# Side-chain requirements for a minibinder against bacterial Cas2

The site on the bacterial CRISPR-associated protein Cas2 poses a problem of mixed chemistry. Its β-strands and neighbouring helix present aliphatic and aromatic side chains interspersed with polar ones, so a binder must cover hydrophobic surface without leaving buried polar groups short of partners.

Target sequence: MANNLMISYDLNSPGQDYDAVISRIQSLGNWAKVHKSLWYVNSNYSAAQAADLVWGKMDRNDQLIVIDTTNNNANWYNLSDEVSGFIRQYWQR

Starting minibinder, 84 residues: SPYPYSYGLDLDFDELAKIDKPDEVVKKVAKIVEAKSKKVSLDNQIKGVVSLIWFLFENGKVNHAIGVAKFIIENMVGKKAAEQ

Predicted complex (target, then binder):
Amino acid sequence: MANNLMISYDLNSPGQDYDAVISRIQSLGNWAKVHKSLWYVNSNYSAAQAADLVWGKMDRNDQLIVIDTTNNNANWYNLSDEVSGFIRQYWQR
Amino acid sequence: SPYPYSYGLDLDFDELAKIDKPDEVVKKVAKIVEAKSKKVSLDNQIKGVVSLIWFLFENGKVNHAIGVAKFIIENMVGKKAAEQ
Repeated sequence: MANNLMISYDLNSPGQDYDAVISRIQSLGNWAKVHKSLWYVNSNYSAAQAADLVWGKMDRNDQLIVIDTTNNNANWYNLSDEVSGFIRQYWQR
Repeated sequence: SPYPYSYGLDLDFDELAKIDKPDEVVKKVAKIVEAKSKKVSLDNQIKGVVSLIWFLFENGKVNHAIGVAKFIIENMVGKKAAEQ
């Protein structure tokens, strides 16, 4: 059963390889570009798997959110440590 | 700025984050987007709602952000594709 993913990112490095990030997103499944940094992907990957794959093409100062609207799940990279710790501790699905 | 706030939607991010139920957040967002739909371009509507998603995450409101993401998928992805 495929998942309806929304992928949103912020690329903060001037020499960033944007094509590599975009190509990785497109490889996740059947995609639509909703906005220049916002993608819909119908994917067999979970939000966690998709986030890890996309993050592998990104820099440590970038930001990434992946939302799985089919399974009400989300994964993210490079929110503040305080926010990330708070969400992991208290988020009730 | 990489995070323009609501791009003409006049979303009150703090008010929306204080709402308890995600469904009520989505209803308010839908009402505001509909009210602004003729004055705010589709691109700016999407930018504004995405800015809200990031704000909700940064405030620990992940279920709110998921609800708003569903709203984009259900109401904006098809409209954006039809423009193309």

All structures and binding outcomes described here are computed predictions, and none comes from an experiment.

In the starting model, binder helix 3 places W54 and F57 around target I65, while I46 and K47 meet target H35. Helix 4 stretches from V62, beside target W91, to V77, beside target V34, crossing target M6 on the way. Each mutant is compared with the parent sequence, meaning the best design up to that point.

## 1. W54→R

This substitution is predicted to impair binding severely. The parent's tryptophan, in helix 3, hydrogen-bonds to target S8 and lies against target Y9, Q63, L64, I65 and L79. With arginine, the binder cannot be placed reliably on Cas2. A flexible, charged side chain is probably a poor replacement for the broad indole ring, and W54 is retained.

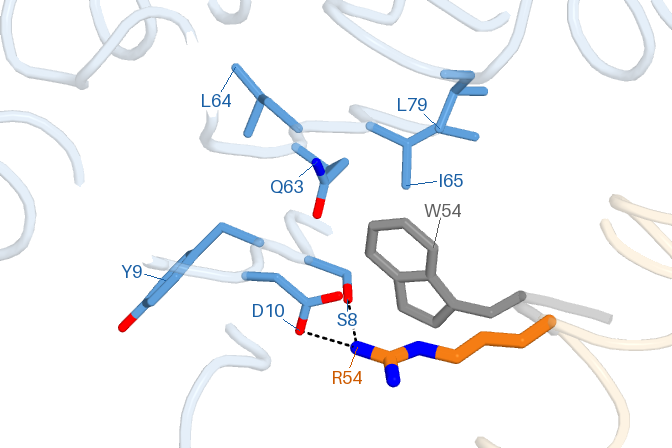
W54→R, with the old side chain in gray, the new one in orange, and target residues including S8, Q63, I65 and L79 in blue. These views use one predicted model apiece and draw its polar contacts as dashes; only those that persist from model to model count as bonds in the text.

## 2. A82→D

Aspartate in the binder's C-terminal loop is predicted to boost binding greatly. Neither the old nor the new residue holds a steady contact with Cas2, so the contacts do not explain the gain. D82 enters the parent sequence.

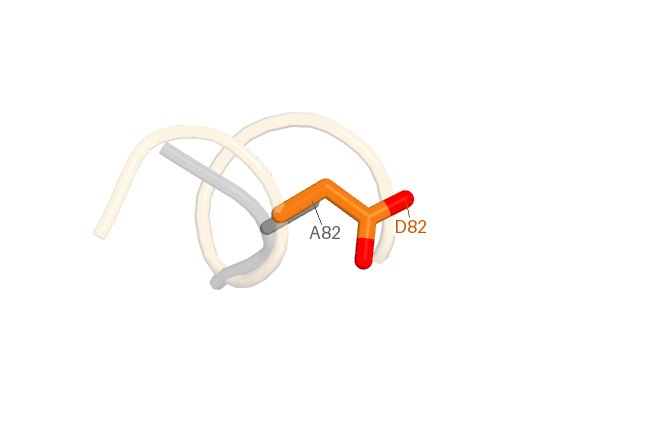
A82→D, with no target residue close enough to be drawn.

## 3. E58→K

Reversing this charge in helix 3 is expected to hurt considerably. Glutamate only grazes target Q63, L79 and V83, whereas lysine hydrogen-bonds to Q63 and rests on L79. The closer contact may be outweighed by the change in charge, and the parent keeps E58.

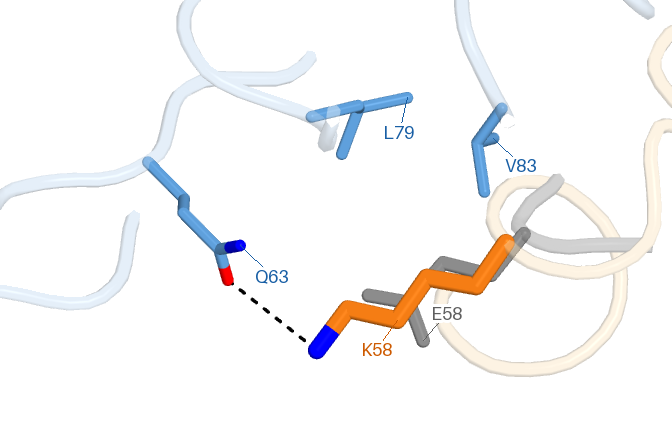
E58→K beside target Q63, L79 and V83.

## 4. K47→E and Q84→S

Together, these substitutions are predicted to be helpful. Binder K47 leans on target H35, and glutamate keeps that contact while adding a hydrogen bond to the histidine. At the binder's C-terminus, neither glutamine nor serine engages Cas2 consistently. This mutant cannot apportion credit between the two substitutions, and both are carried forward.

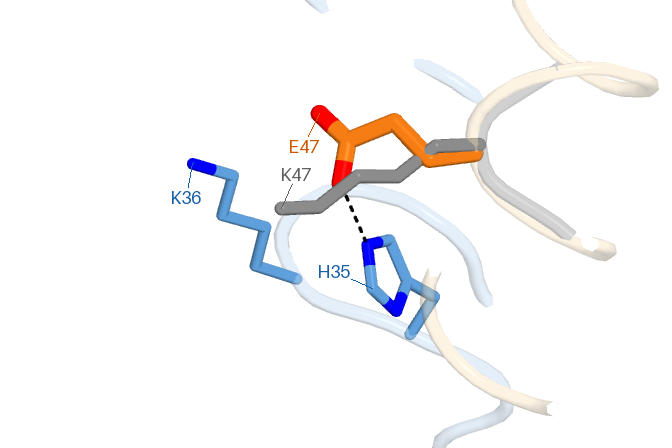
K47→E beside target H35 and K36.

## 5. E47→Q

The amide is predicted to diminish binding sharply, so E47 stays. Glutamine touches and hydrogen-bonds to target H35 as glutamate does, and the backbone of binder D43 even gains a hydrogen bond to that histidine. The missing ingredient is therefore probably the negative charge, which would suit a stretch of Cas2 where K36 follows H35.

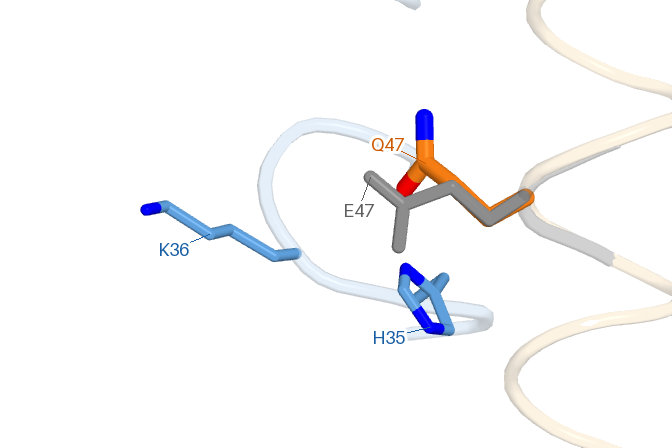
E47→Q with target H35 and K36.

## 6. I46→H and V50→Y

This pair is predicted to be very harmful and is not kept. In the parent, I46 sits against target V34 and H35, and V50 against target L38; the mutant yields no dependable model of the complex. Two rings may crowd this face of helix 3, although neither substitution can be blamed individually.

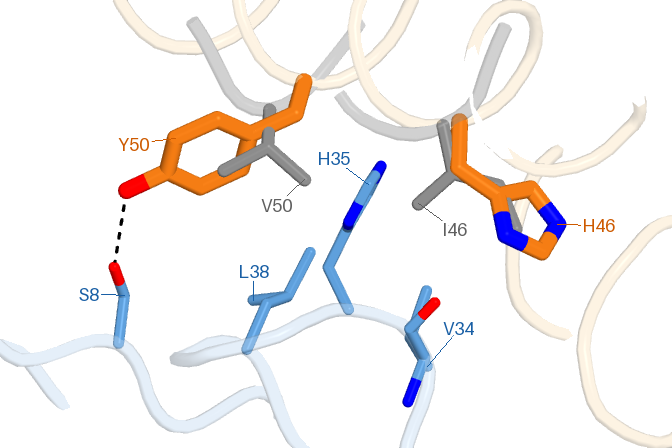
I46→H and V50→Y near target S8, V34, H35 and L38.

## 7. I73→K

Lysine at this helix 4 position is expected to hurt badly. Isoleucine nestles among target M6, Y40 and T69, and after its replacement the binder's position on Cas2 becomes uncertain. The likely cost is that of burying a charge on a largely nonpolar patch. I73 remains.

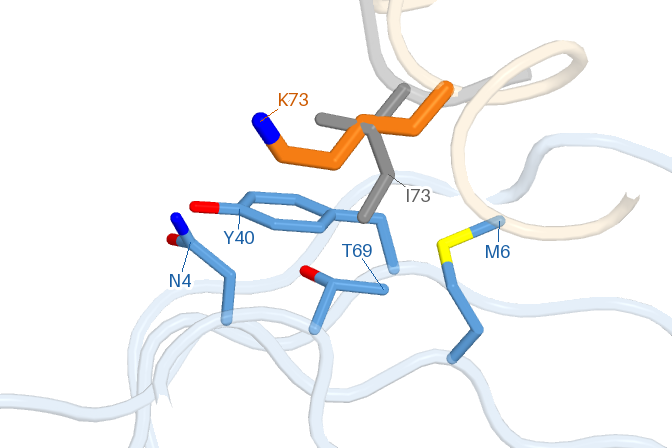
I73→K among target N4, M6, Y40 and T69.

## 8. V62→K

This mutant is predicted to impair binding strongly and is set aside. Lysine still reaches target I87 and W91, the partners of valine, but binder N63 loses its hydrogen bond to W91 and binder I66 loses contact with target N73. A long, charged side chain appears to fit this hydrophobic spot poorly and to disturb its neighbours.

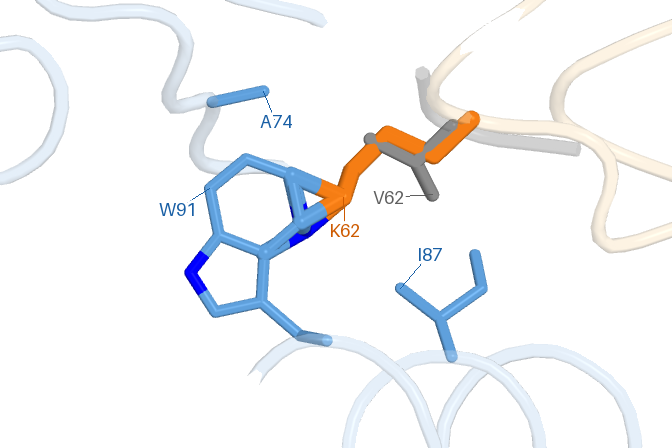
V62→K near target A74, I87 and W91.

## 9. I46→F

Phenylalanine is predicted to diminish binding. It meets target V34 and H35 as isoleucine does, and binder K80 gains a hydrogen bond to the backbone of V34, so the contacts offer no clear cause. A branched aliphatic shape may simply fit better than a flat ring, and I46 is retained.

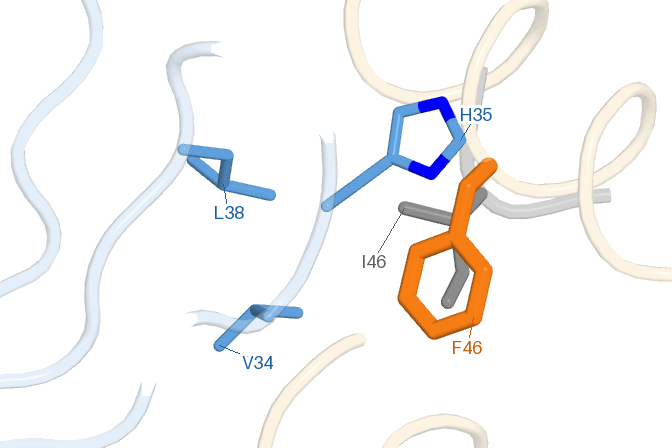
I46→F beside target V34, H35 and L38.

## 10. E58→K

Repeated in a parent that now carries E47 and S84, this substitution is again predicted to be harmful, though less so than in mutant 3. Lysine once more replaces glancing contacts with a hydrogen bond to target Q63 and contact with target L79. An added hydrogen bond evidently does not guarantee a better design, and E58 stays.

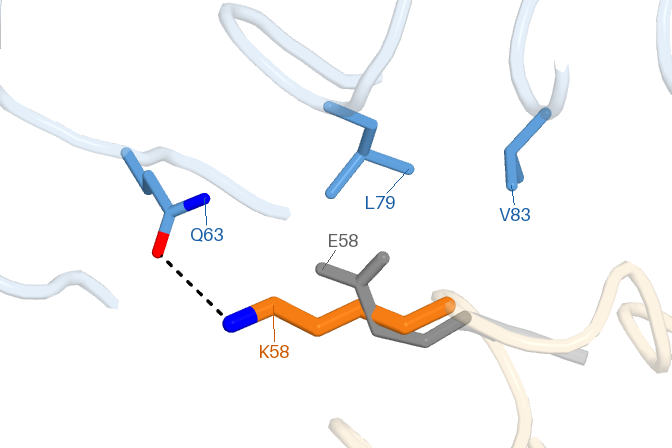
E58→K in the updated parent, with target Q63, L79 and V83.

## 11. V62→L

Leucine is predicted to diminish binding markedly. It keeps valine's contact with target W91 but exchanges target I87 for A74. Because both leucine and lysine fare poorly, the constraint is probably one of size and shape, which hydrophobicity alone does not satisfy. The parent keeps V62.

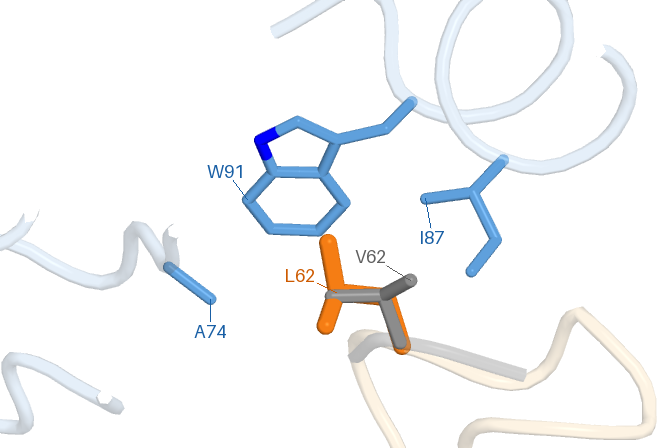
V62→L with target A74, I87 and W91.

## 12. E58→T

Threonine is expected to hurt substantially, leaving the parent unchanged. It brushes target L79 and V83 but, unlike glutamate, does not reach target Q63; binder W54 also loses contact with target L64. Threonine and lysine both remove a carboxylate, which suggests that E58 contributes through charge despite its marginal contacts.

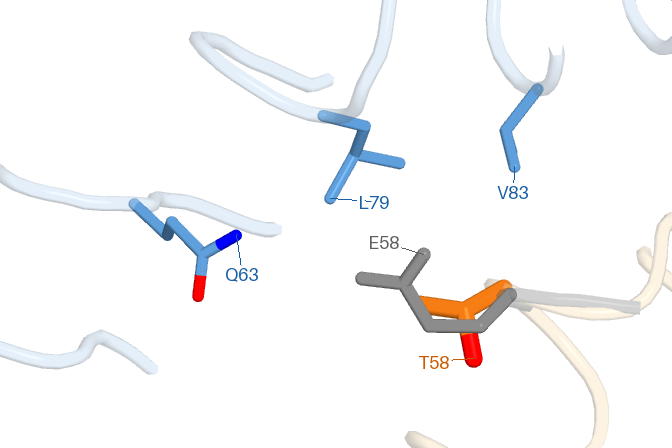
E58→T near target Q63, L79 and V83.

## 13. I66→V

Shortening this helix 4 side chain is predicted to impair binding. Isoleucine spans target I67, N72 and N73, whereas valine no longer reaches N73. The extra carbon presumably helps to fill the space over these strands, and I66 is kept.

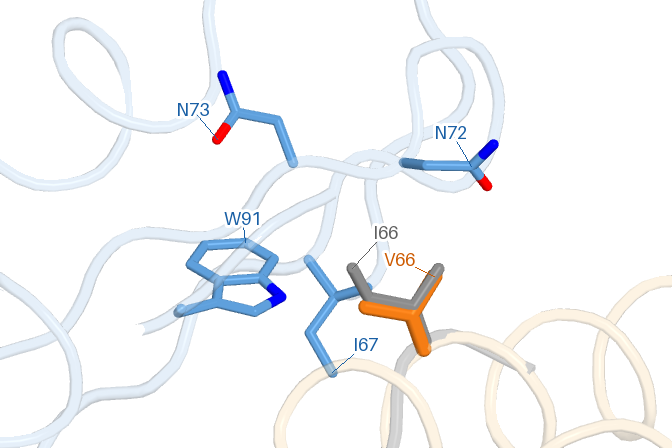
I66→V among target I67, N72, N73 and W91.

## 14. E83→I

Isoleucine in the C-terminal loop is predicted to improve binding. Glutamate has no stable partner, but isoleucine settles on target A32, and binder D82 forms a backbone-to-backbone hydrogen bond with target K33. Further away, binder W54 gains contact with target L79, and binder V77 with target Y40. A hydrophobic, β-branched residue plausibly helps the tail lie along the target strand. I83 joins the parent sequence.

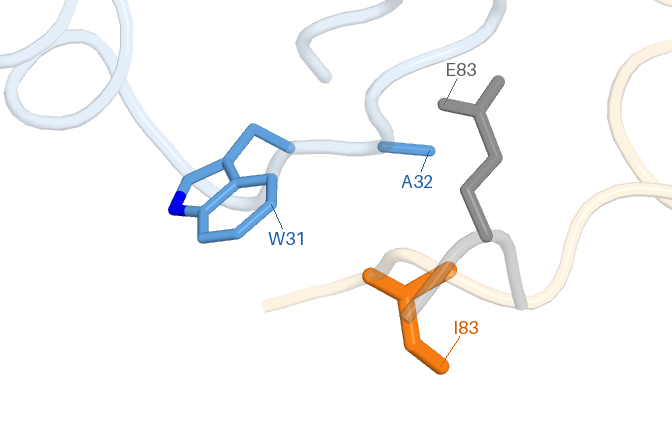
E83→I near target W31 and A32, with the old binder superimposed on the new pose.

## 15. V50→N

This substitution is expected to help. Asparagine preserves valine's contact with target L38 and adds a hydrogen bond to target S8, while binder D82 comes to rest on target W31. A small polar residue seems well suited to this boundary between a leucine and a serine. N50 is carried forward.

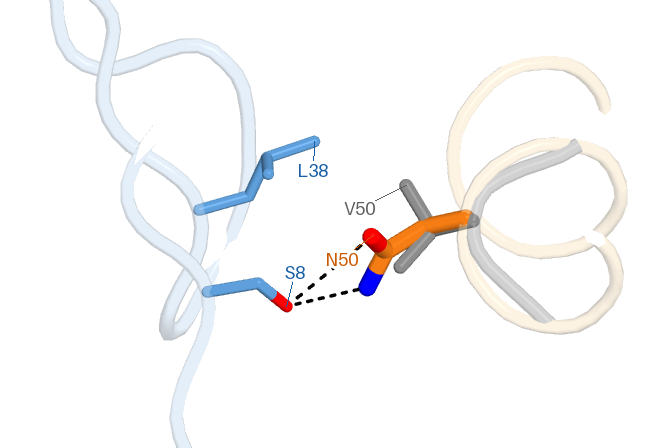
V50→N beside target S8 and L38.

## 16. N50→T

Threonine is predicted to be harmless, with no clear advantage, so N50 remains. Contact with target L38 persists, but the hydrogen bond to target S8 disappears, while the backbone of binder S1 gains hydrogen bonds to target D10 and Q63. Either these compensate, or a small polar side chain matters more than the particular bond to S8.

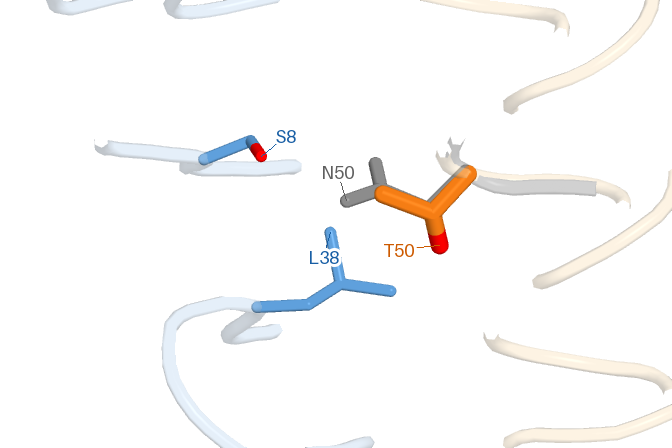
N50→T with target S8 and L38.

## 17. A69→W

Tryptophan is predicted to be highly harmful here. Alanine fits against target M6 and I67, whereas the indole leaves I67 and spreads over target M6, V34, L38, W39 and Y40. Meanwhile, binder N50 loses its hydrogen bond to target S8, and binder I46 and W54 lose target V34 and L64, respectively. The added bulk on helix 4 probably displaces helix 3, and A69 is retained.

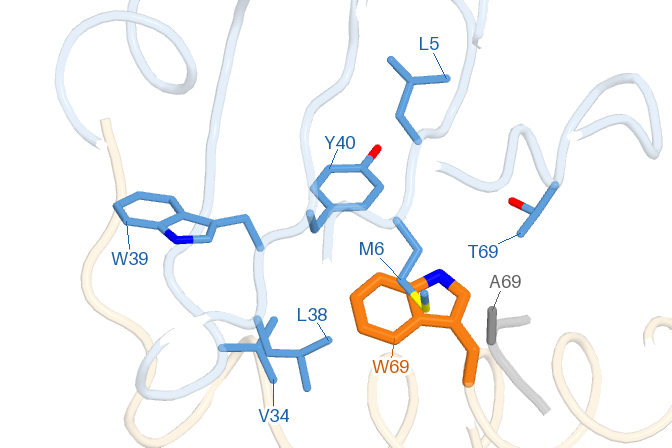
A69→W among target residues including M6, V34, L38, W39 and Y40.

## 18. D82→E

The longer acid is predicted to leave binding essentially unchanged. Like aspartate, it lies against target W31 and K33 and pairs its backbone with that of K33. Exact length appears unimportant when the charge is preserved, and the parent keeps D82.

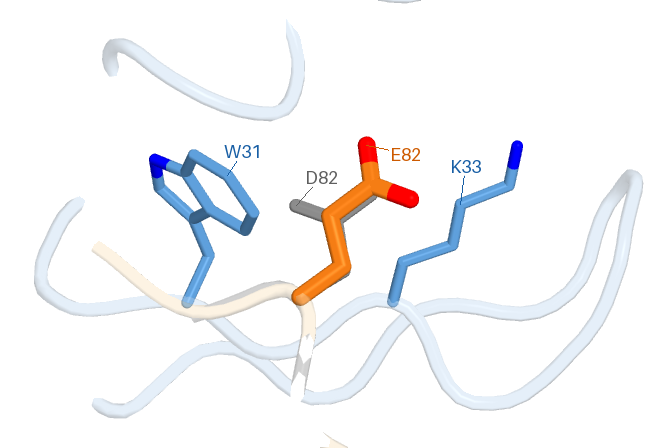
D82→E beside target W31 and K33.

## 19. D82→S

Serine is expected to hurt and is not adopted. It only skims target W31 and A32, giving up aspartate's contact and backbone hydrogen bond with target K33, and binder K80 loses its hydrogen bond to the backbone of target V34. The results for alanine, glutamate and serine together suggest that a negative charge is favored here, perhaps through attraction to K33.

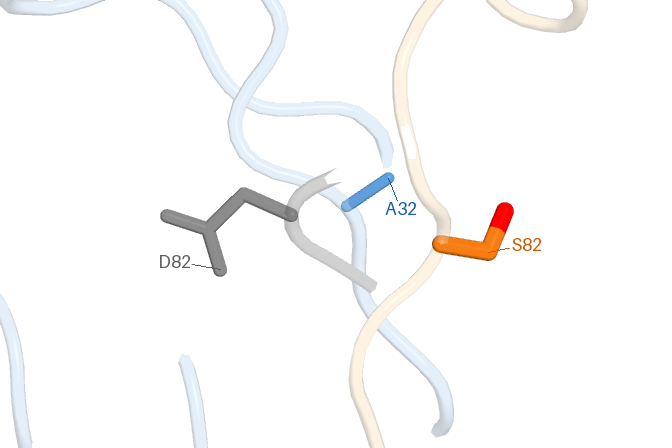
D82→S near target A32, with the old binder superimposed on the new pose.

## The resulting design

The best design overall is mutant 15, which carries K47→E, V50→N, A82→D, E83→I and Q84→S. Together these are predicted to improve binding greatly over the start, and the interface is modelled with confidence. The binder's tail now follows target N30 to K33, with binder S84 hydrogen-bonded to the backbone of target W31.

Final sequence: SPYPYSYGLDLDFDELAKIDKPDEVVKKVAKIVEAKSKKVSLDNQIEGVNSLIWFLFENGKVNHAIGVAKFIIENMVGKKADIS

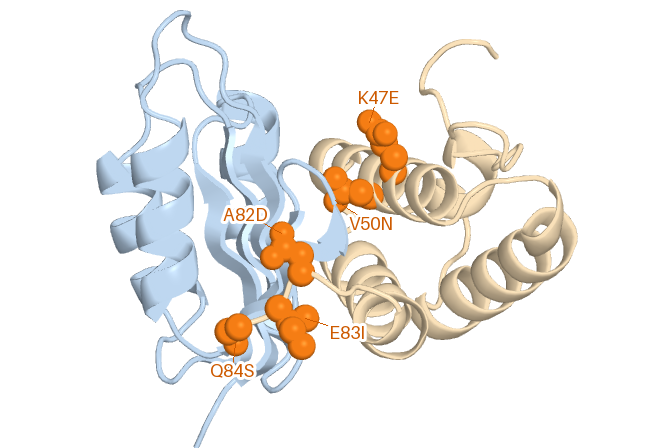
The whole final complex, with the target in pale blue, the binder in pale orange, and side chains that differ from the start as orange spheres.

## What Cas2 asks of a binder

The predictions favor a closely fitted hydrophobic core. This means tryptophan at binder position 54 over target S8 and I65, isoleucines at 46, 66 and 73, a compact valine at 62 against target I87 and W91, and a small alanine at 69 over target M6. Binder F57, N63, K70, I72 and V77 also line the modelled interface, although no mutant tests them.

Around this core, the predictions favor acidic residues at binder position 47, next to target H35, at 58, on the rim, and at 82, next to target K33. They also favor a small polar residue at 50, either asparagine or threonine, and isoleucine at 83, where the tail meets target A32.

They disfavor positive charge at binder positions 54, 58, 62 and 73, extra bulk at 46, 62 and 69, a shorter side chain at 66, and removal of the favored carboxylates. Several poorer mutants gain contacts, so a new contact is expected to help only when the charge and shape of the side chain also suit the site.